Target, an acetyltransferase from Rathayibacter: MISEVHHDEDHSRYTLWLEGEAVGLADYTRRGTDVVFLHTEIAPEHRHEGLGQRLIEAALDDAHQRGAQVVPLCPFVAQFISEHPDYQEMVAR

Starting nanobody, numbered sequentially rather than by an antibody scheme: QVQLQESGGGLVQAGGSLRLSCAASGNIFSTDTMGWYRQAPGKEREFVAAIISDGATFYADSVKGRFTISRDNAKNTVYLQMNSLKPEDTAVYYCASITTRYWGQGTQVTVSS

Predicted starting complex, target first:
């Protein structure tokens, strides 16, 4: 299966696509240069496949590449960071 | 270790107000982001409001202008003032220390029409 994560800046979200179908999203808002993650959603039929982790990993990597810090208000993002401590350094105070 | 204890839930008529409190025990309250989340039956837990260490606040769109989060660092307590309540606000409300990932047990808010 081929998955892609796209950054939809116009709607302040990252979208996860699986074989051309949108199956997940991570919504954010901005505080200055910080990216504030509010909500993460994966279609129920795809939740067993690690797609949520793939979505959040790509979103955090993109935010890091852009020099942004993150505020993980979404429980999925907070969980992911707790399991991948290298991302902790980009968490805003 | 942080323990979080919510209070202030209850039954209220639409248009009414409630104030939730979350008392934190432990050592990280003033440096962590504190937040409120809610879960209605059959739905996933959703973000409601948060206050970060520098005092900045964030709200879900569905509650902006009606709910206010605040904190009292001297009392290790975070509050959620809920005004203009709607039946759609009916849920169990959870307090959380977000970076350290502690959750309270939840307090029921029921808004009758």
């Amino acid at each position: 299966m081929i998955s892609e994560v796209h950054h939809d800046e116009d709607h302040s979200r990252y979208t996860l696509w699986l074989e051309g179908e949108a199956v997940g999203l991570a919504d954010y808002t901005r505080r200055g240069t910080d990216v504030v993650f509010l909500h993460t959603e994966i279609a129920p039929e795809h939740r067993h496949e690690g797609l949520g982790q793939r979505l959040i990993e790509a979103a955090l990597d993109d935010a890091h590449q852009r020099g942004a810090q993150v505020v993980p208000l979404c429980p999925f993002v907070a969980q992911f960071i707790s399991e991948h401590p290298d991302y902790q350094e980009m968490v805003a105070r | 270790q942080v323990q979080l204890q919510e209070s202030g839930g209850g039954l209220v008529q639409a248009g009414g107000s409630l104030r939730l409190s979350c008392a934190a025990s432990g050592n990280i309250f003033s440096t962590d982001t504190m937040g409120w989340y809610r879960q209605a039956p059959g739905k996933e837990r959703e973000f409601v409001a948060a206050i970060i260490s520098d005092g900045a606040t964030f709200y879900a769109d569905s509650v902006k202008g009606r709910f206010t989060i605040s904190r009292d660092n001297a009392k290790n307590t975070v509050y959620l003032q809920m005004n203009s309540l709607k039946p759609e606000d009916t849920a169990v409300y959870y307090c959380a220390s977000i970076t350290t990932r502690y959750w309270g047990q939840g307090t029921q808010v029921t808004v009758s029409s």

All structures and binding outcomes here were predicted by computer, and none was measured.

## Round 1: I52→L

The I52→L variant was predicted to bind the target more tightly than the starting nanobody, and it became the parent sequence. In CDR2, I52 had rested against target R31, whereas the leucine found no stable partner in this model. The contacts did not explain the gain.

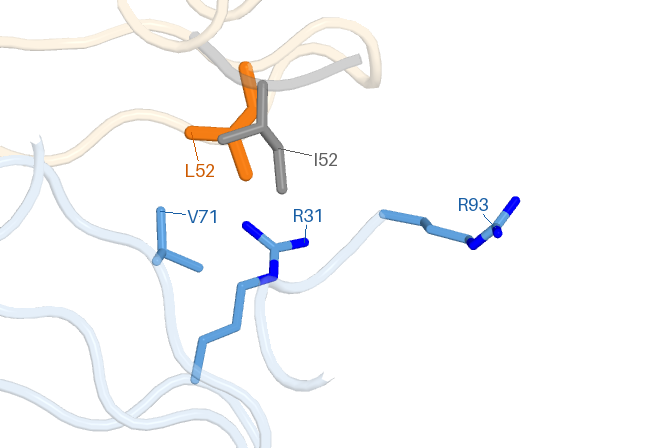
I52→L, with the old side chain in gray, the new one in orange and target R31, V71 and R93 in blue. The close-ups each come from a single predicted structure, whose polar contacts are dashed; the text follows the consensus of the predictions, so the two can differ.

## Round 2: F58→L

F58→L seemed to hurt predicted binding and was not kept. The CDR2 phenylalanine had spanned target T29, R31, V36 and L73, but leucine reached only the last two. Binder A56 also lost R31, while binder I98 picked up target P72. The smaller side chain probably covered too little of this patch.

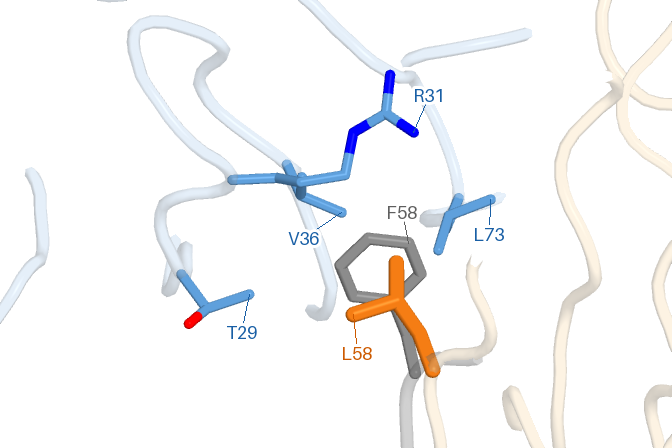
F58→L beside target T29, R31, V36 and L73.

## Round 3: T33→I

With T33→I present, the binder's hold was predicted to tighten, and the mutation joined the parent sequence. The CDR1 threonine had only grazed target L73. Isoleucine brushed V71, L73 and A92, and binder T99 gained a hydrogen bond to target R93. A nonpolar side chain may have suited these nonpolar neighbors better than a hydroxyl did.

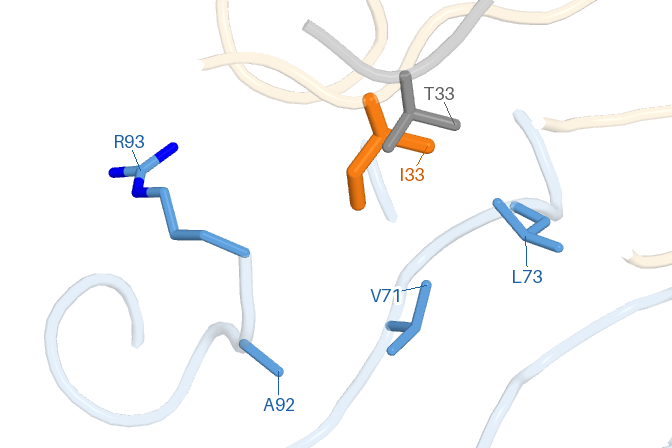
T33→I with target V71, L73, A92 and R93.

## Round 4: S53→R/D54→F

For the S53→R/D54→F variant, computed binding deteriorated, so the parent sequence stood. In CDR2, R53 still hydrogen-bonded to the backbone of target R93, but brought a positive charge close to that arginine. F54 lay against R93 and gave up the aspartate's salt bridge to target R31. Among other shifts, binder T99 lost its hydrogen bond to R93. Charge repulsion may have contributed, but neither mutation was tried alone.

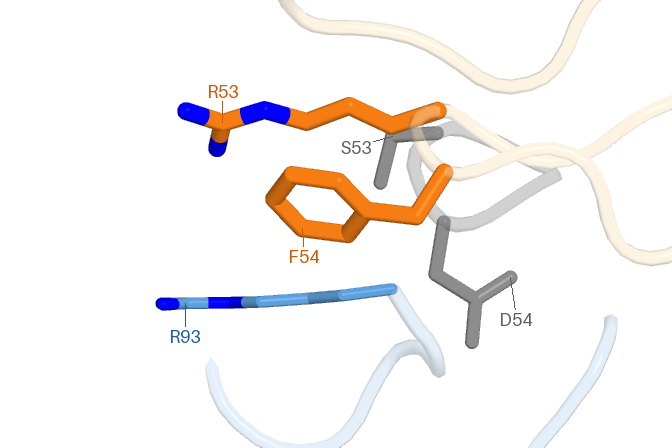
S53→R/D54→F near target R93, with the old binder superimposed on the new pose.

## Round 5: D54→N

The D54→N variant showed essentially unchanged predicted binding and was not adopted. The salt bridge to target R31 disappeared, while asparagine leaned on target R93 and formed a backbone-to-backbone hydrogen bond with it. The bridge therefore looked replaceable, perhaps because the new contacts compensated.

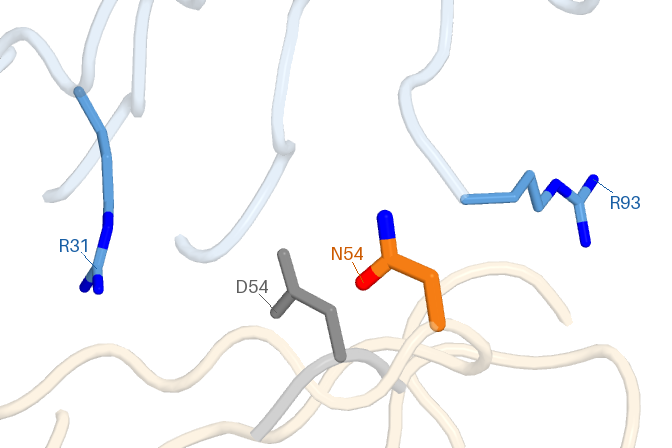
D54→N with target R31 and R93.

## Round 6: A50→Y

When A50→Y was introduced into the parent sequence, modelled binding declined sharply, and alanine was retained. This small CDR2 residue had sat against target L73. The variant could not be placed reliably on the target, so its contacts were unknown. A tyrosine ring was plausibly too large for a space that had held a methyl group.

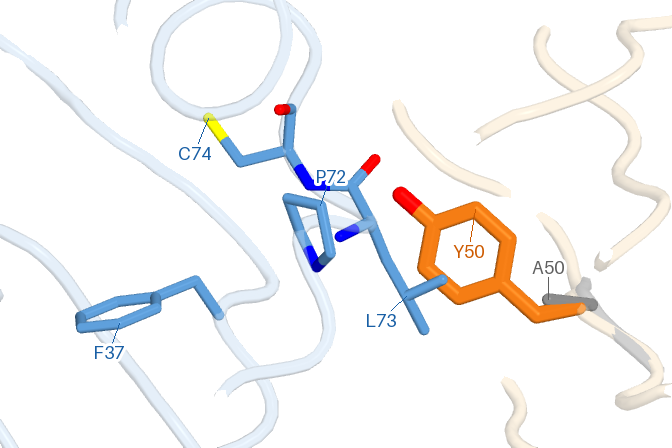
A50→Y superimposed on the earlier design's pose, with target F37, P72, L73 and C74.

## Round 7: F58→S

The F58→S variant was predicted to bind far less tightly than the parent sequence and was discarded. No dependable binding position emerged for it. A short, polar serine presumably could not replace the broad surface that phenylalanine had offered target T29, R31, V36 and L73.

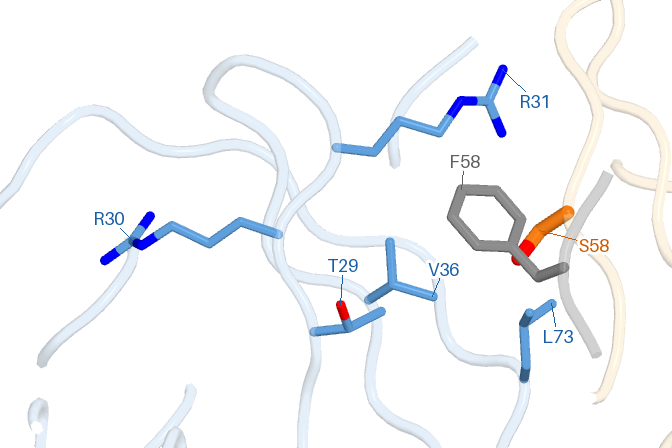
F58→S with target T29, R30, R31, V36 and L73.

## Round 8: A50→R/L52→S

A50→R/L52→S seemed to hurt predicted binding badly, and neither mutation was kept. In the parent sequence, A50 touched target L73, and L52 had by now settled against target R31 and V71. The variant's placement was too uncertain to assign contacts. Crowding at binder position 50 would fit the tyrosine result, although removing the leucine could also have mattered.

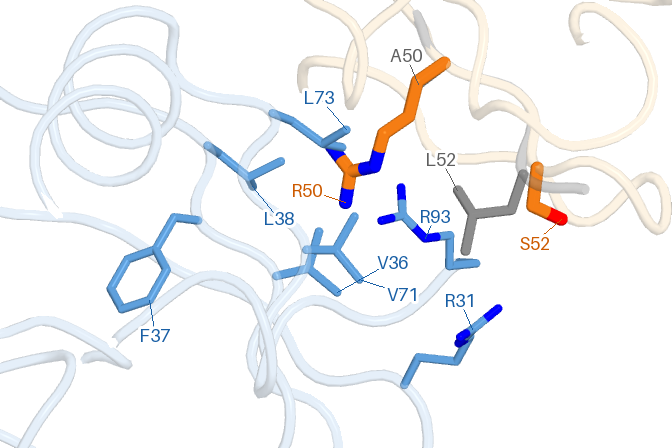
A50→R/L52→S overlaid on the earlier design's pose, with target R31, V36, F37, L38, V71, L73 and R93.

## Round 9: I98→V

With I98→V in place, the modelled hold on the target tightened greatly, and the mutation was carried forward. In CDR3, isoleucine had made only glancing contact with target P72, L73 and A78. Valine, one carbon smaller, nestled against L73, and binder I33 gained contact with target R93. Trimming the side chain may have let the surfaces seat more closely.

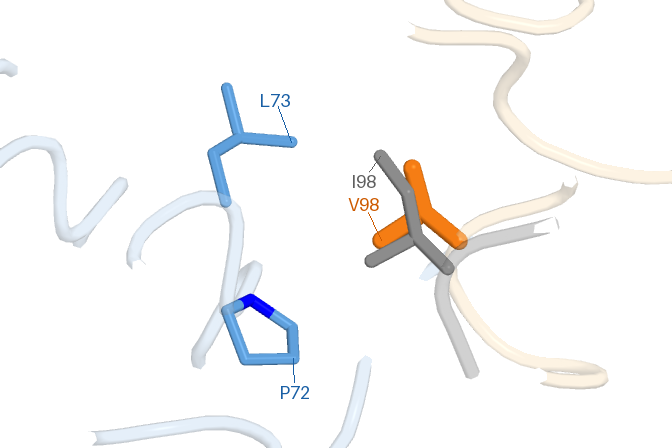
I98→V next to target P72 and L73.

## Round 10: L52→F

For the L52→F variant, predicted binding stayed about the same, and leucine remained. L52 had only skimmed target R31 and R93 in the current parent's model, whereas phenylalanine pressed on R31 and V71. However, binder F58 lost target V36 and L73, and binder I33 lost R93. The local gain may have been cancelled by these losses.

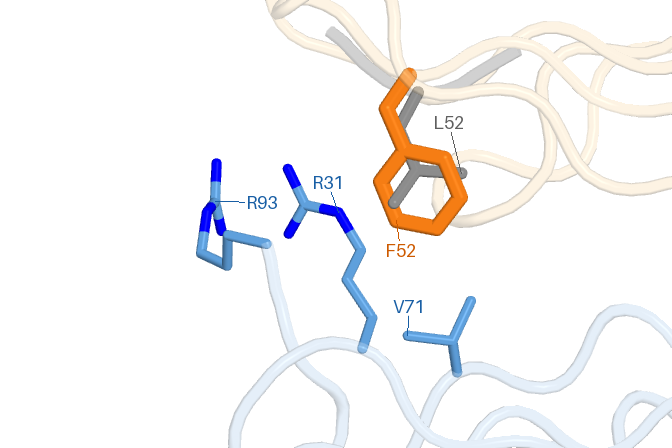
L52→F with target R31, V71 and R93.

## Round 11: F58→W

The F58→W variant showed greatly reduced binding in the prediction and was dropped. Tryptophan kept target R31, V36 and L73 but lost T29, while binder E44 gained a salt bridge to target R47. These modest changes did not account for so large a drop. The bulkier ring may have fitted poorly, and aromatic character alone was apparently not enough.

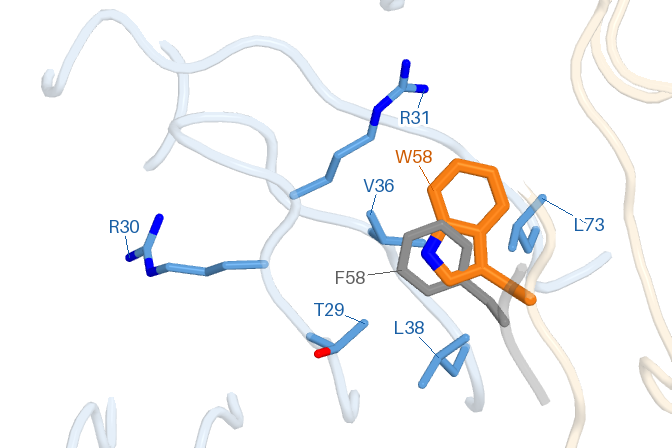
F58→W among target T29, R30, R31, V36, L38 and L73.

## Round 12: D32→N

When D32→N was introduced, computed binding declined, so aspartate stayed. This CDR1 residue had formed a salt bridge with target R93, and asparagine made no lasting contact. Because the two side chains are similar in size, the negative charge was probably what mattered.

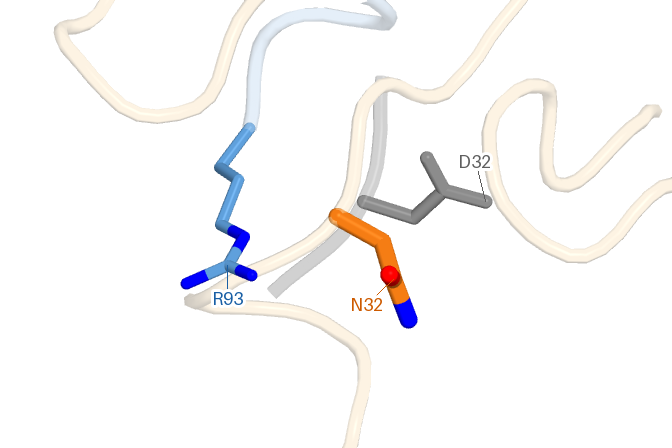
D32→N and target R93.

## Round 13: D32→N/T99→S

The D32→N/T99→S variant was predicted to bind much less tightly than the parent sequence and was set aside. It lost two links to target R93: the salt bridge from D32 and the hydrogen bond from T99 in CDR3. The drop exceeded that for D32→N alone, suggesting an added cost from T99→S. Serine retains a hydroxyl, but threonine's methyl group may have helped orient it.

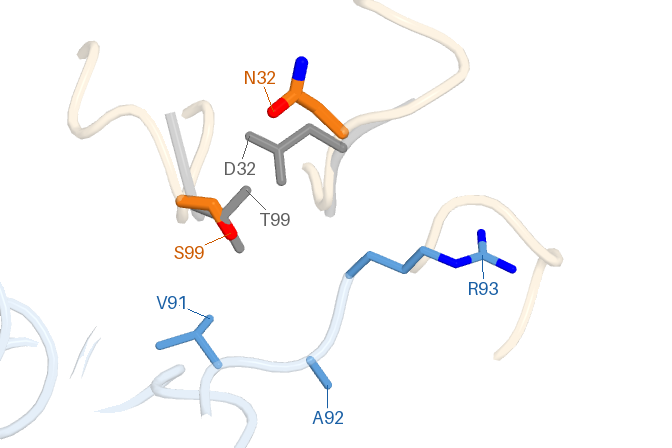
D32→N/T99→S with target V91, A92 and R93.

## Round 14: F29→V/T100→Y

F29→V/T100→Y seemed to help predicted binding, and both mutations entered the parent sequence. Position 29 in CDR1 had no consistent target contact before or after. In CDR3, tyrosine lay against target R93, which threonine had scarcely reached. Binder S53 gained hydrogen bonds to the R93 backbone and binder L52 gained target V71, while binder F58 lost target R31. Aromatic rings often pair well with arginine, but the two mutations were not separated, so neither could be credited alone.

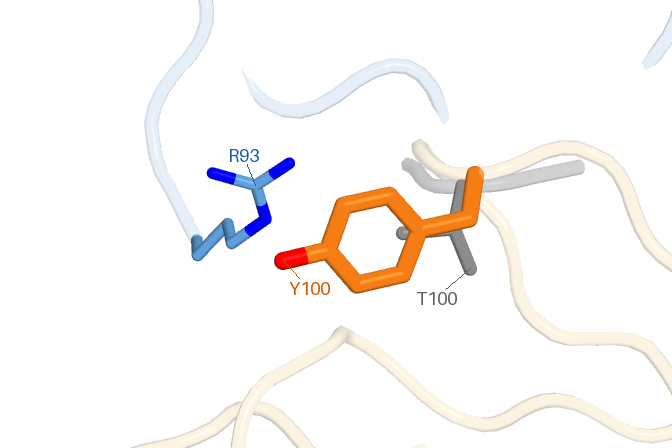
T100→Y beside target R93.

## Round 15: D54→E

With D54→E present, the binder's hold was predicted to loosen, and the mutation was left out. Glutamate preserved the salt bridge to target R31, but binder S53 and T99 no longer packed against target R93. Since asparagine had been tolerated, length seemed more important here than charge. The extra methylene may have disturbed the neighboring fit.

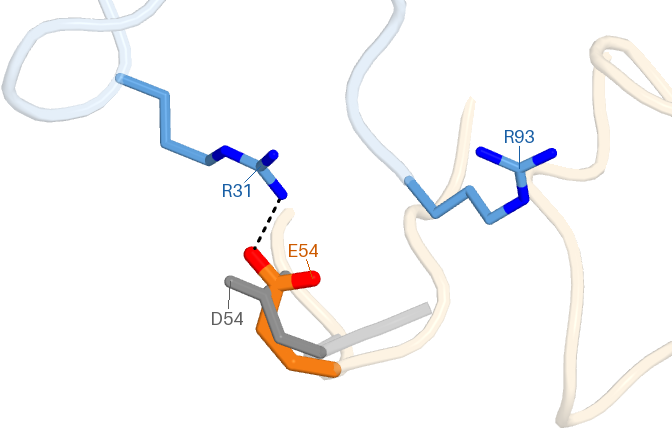
D54→E with target R31 and R93.

## Round 16: I33→R

For the I33→R variant, modelled binding deteriorated severely, and isoleucine was retained. Arginine kept contact with target R93 and added hydrogen bonds to the backbones of A92 and R93. However, binder D32 lost its salt bridge to R93, binder S53 lost a backbone hydrogen bond to it, and framework Y37 stopped packing against target L73. The long, positive side chain probably disrupted more than it added.

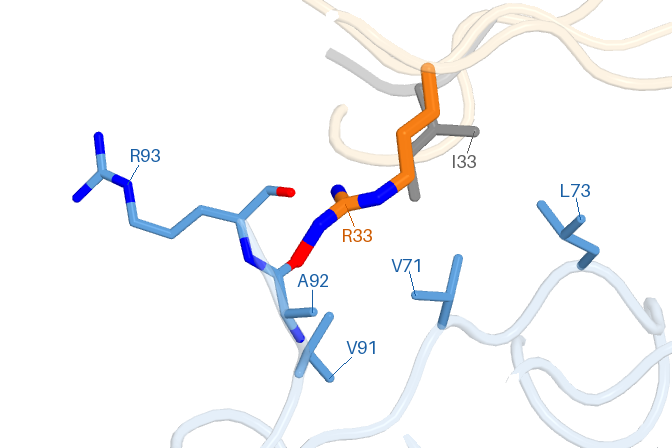
I33→R with target V71, L73, V91, A92 and R93.

## Round 17: F58→D

The F58→D variant showed much weaker predicted binding and was not kept. Aspartate still touched target L73 and formed a salt bridge with R31, but left T29 and V36. Binder D54 lost its own bridge to R31, and binder S53 lost part of its grip on target R93. The variant apparently gave up nonpolar packing merely to exchange one salt bridge for another.

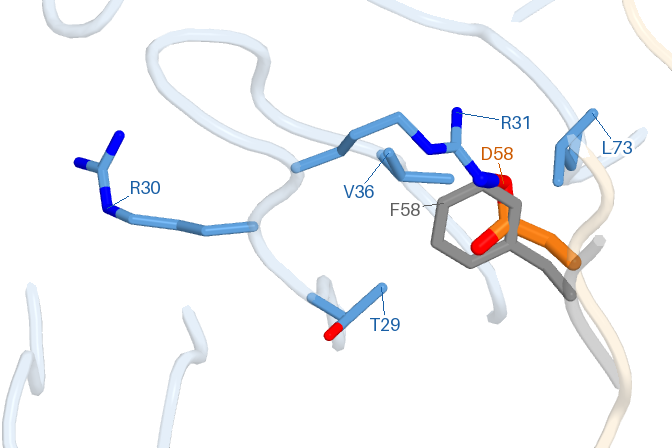
F58→D near target T29, R30, R31, V36 and L73.

## Round 18: I33→W/L52→E

When I33→W/L52→E was introduced, predicted binding declined, and the parent sequence stood. Position 33 exchanged target R93 for R31, V71 and L73, while E52 formed a salt bridge with R31 but lost the leucine's contact with V71. Binder D32 and S53 lost their polar links to R93. Those losses may have outweighed the new contacts, although each mutation's share was unknown.

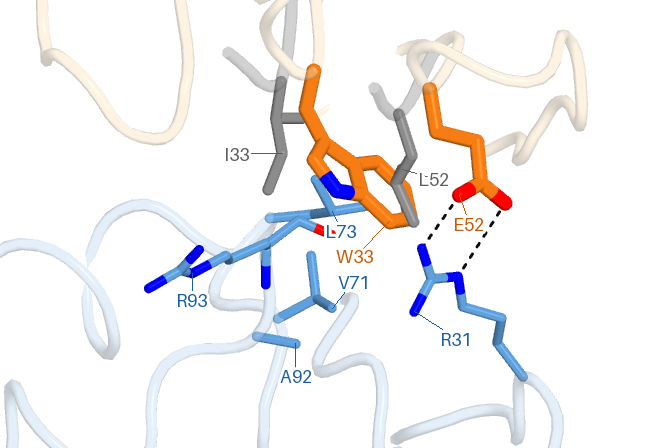
I33→W/L52→E with target R31, V71, L73, A92 and R93.

## What the predictions favored

The best design came from round 14 and carried F29→V/T33→I/I52→L/I98→V/T100→Y. Its interface was modelled with confidence, and it was predicted to bind far better than the starting nanobody.

Final sequence: QVQLQESGGGLVQAGGSLRLSCAASGNIVSTDIMGWYRQAPGKEREFVAAILSDGATFYADSVKGRFTISRDNAKNTVYLQMNSLKPEDTAVYYCASVTYRYWGQGTQVTVSS

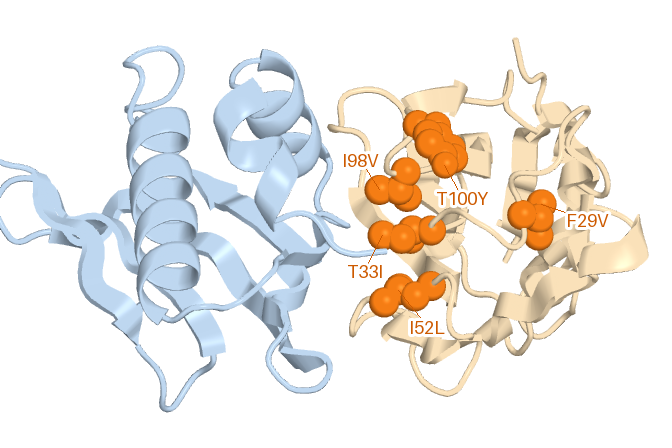
The whole final complex, with the target in pale blue, the binder in pale orange and side chains that differ from the start as orange spheres.

The predictions favored closely sized nonpolar side chains around target L73, which was contacted by binder Y37, F47, A50 and F58. Phenylalanine at 58 outperformed leucine, tryptophan, serine and aspartate. Valine was much preferred to isoleucine at 98, although its L73 contact did not persist in the final model. Leucine and phenylalanine served about equally at 52. Binder E44 paired with target R47 and binder R101 met target Q79 and S82, but like Y37 and F47 they were never varied.

The predictions also favored surrounding target R93 with a negative charge at binder position 32, isoleucine at 33, and hydrogen bonds from S53 and T99. Y100 joined this group, though it was tested only alongside V29. At 54, a short aspartate or asparagine sufficed.

They argued against bulk at 50, arginine at 33 and a longer side chain at 54. Above all, they favored preserving the fit around target L73 and the network around target R93 over adding salt bridges or hydrogen bonds at their expense.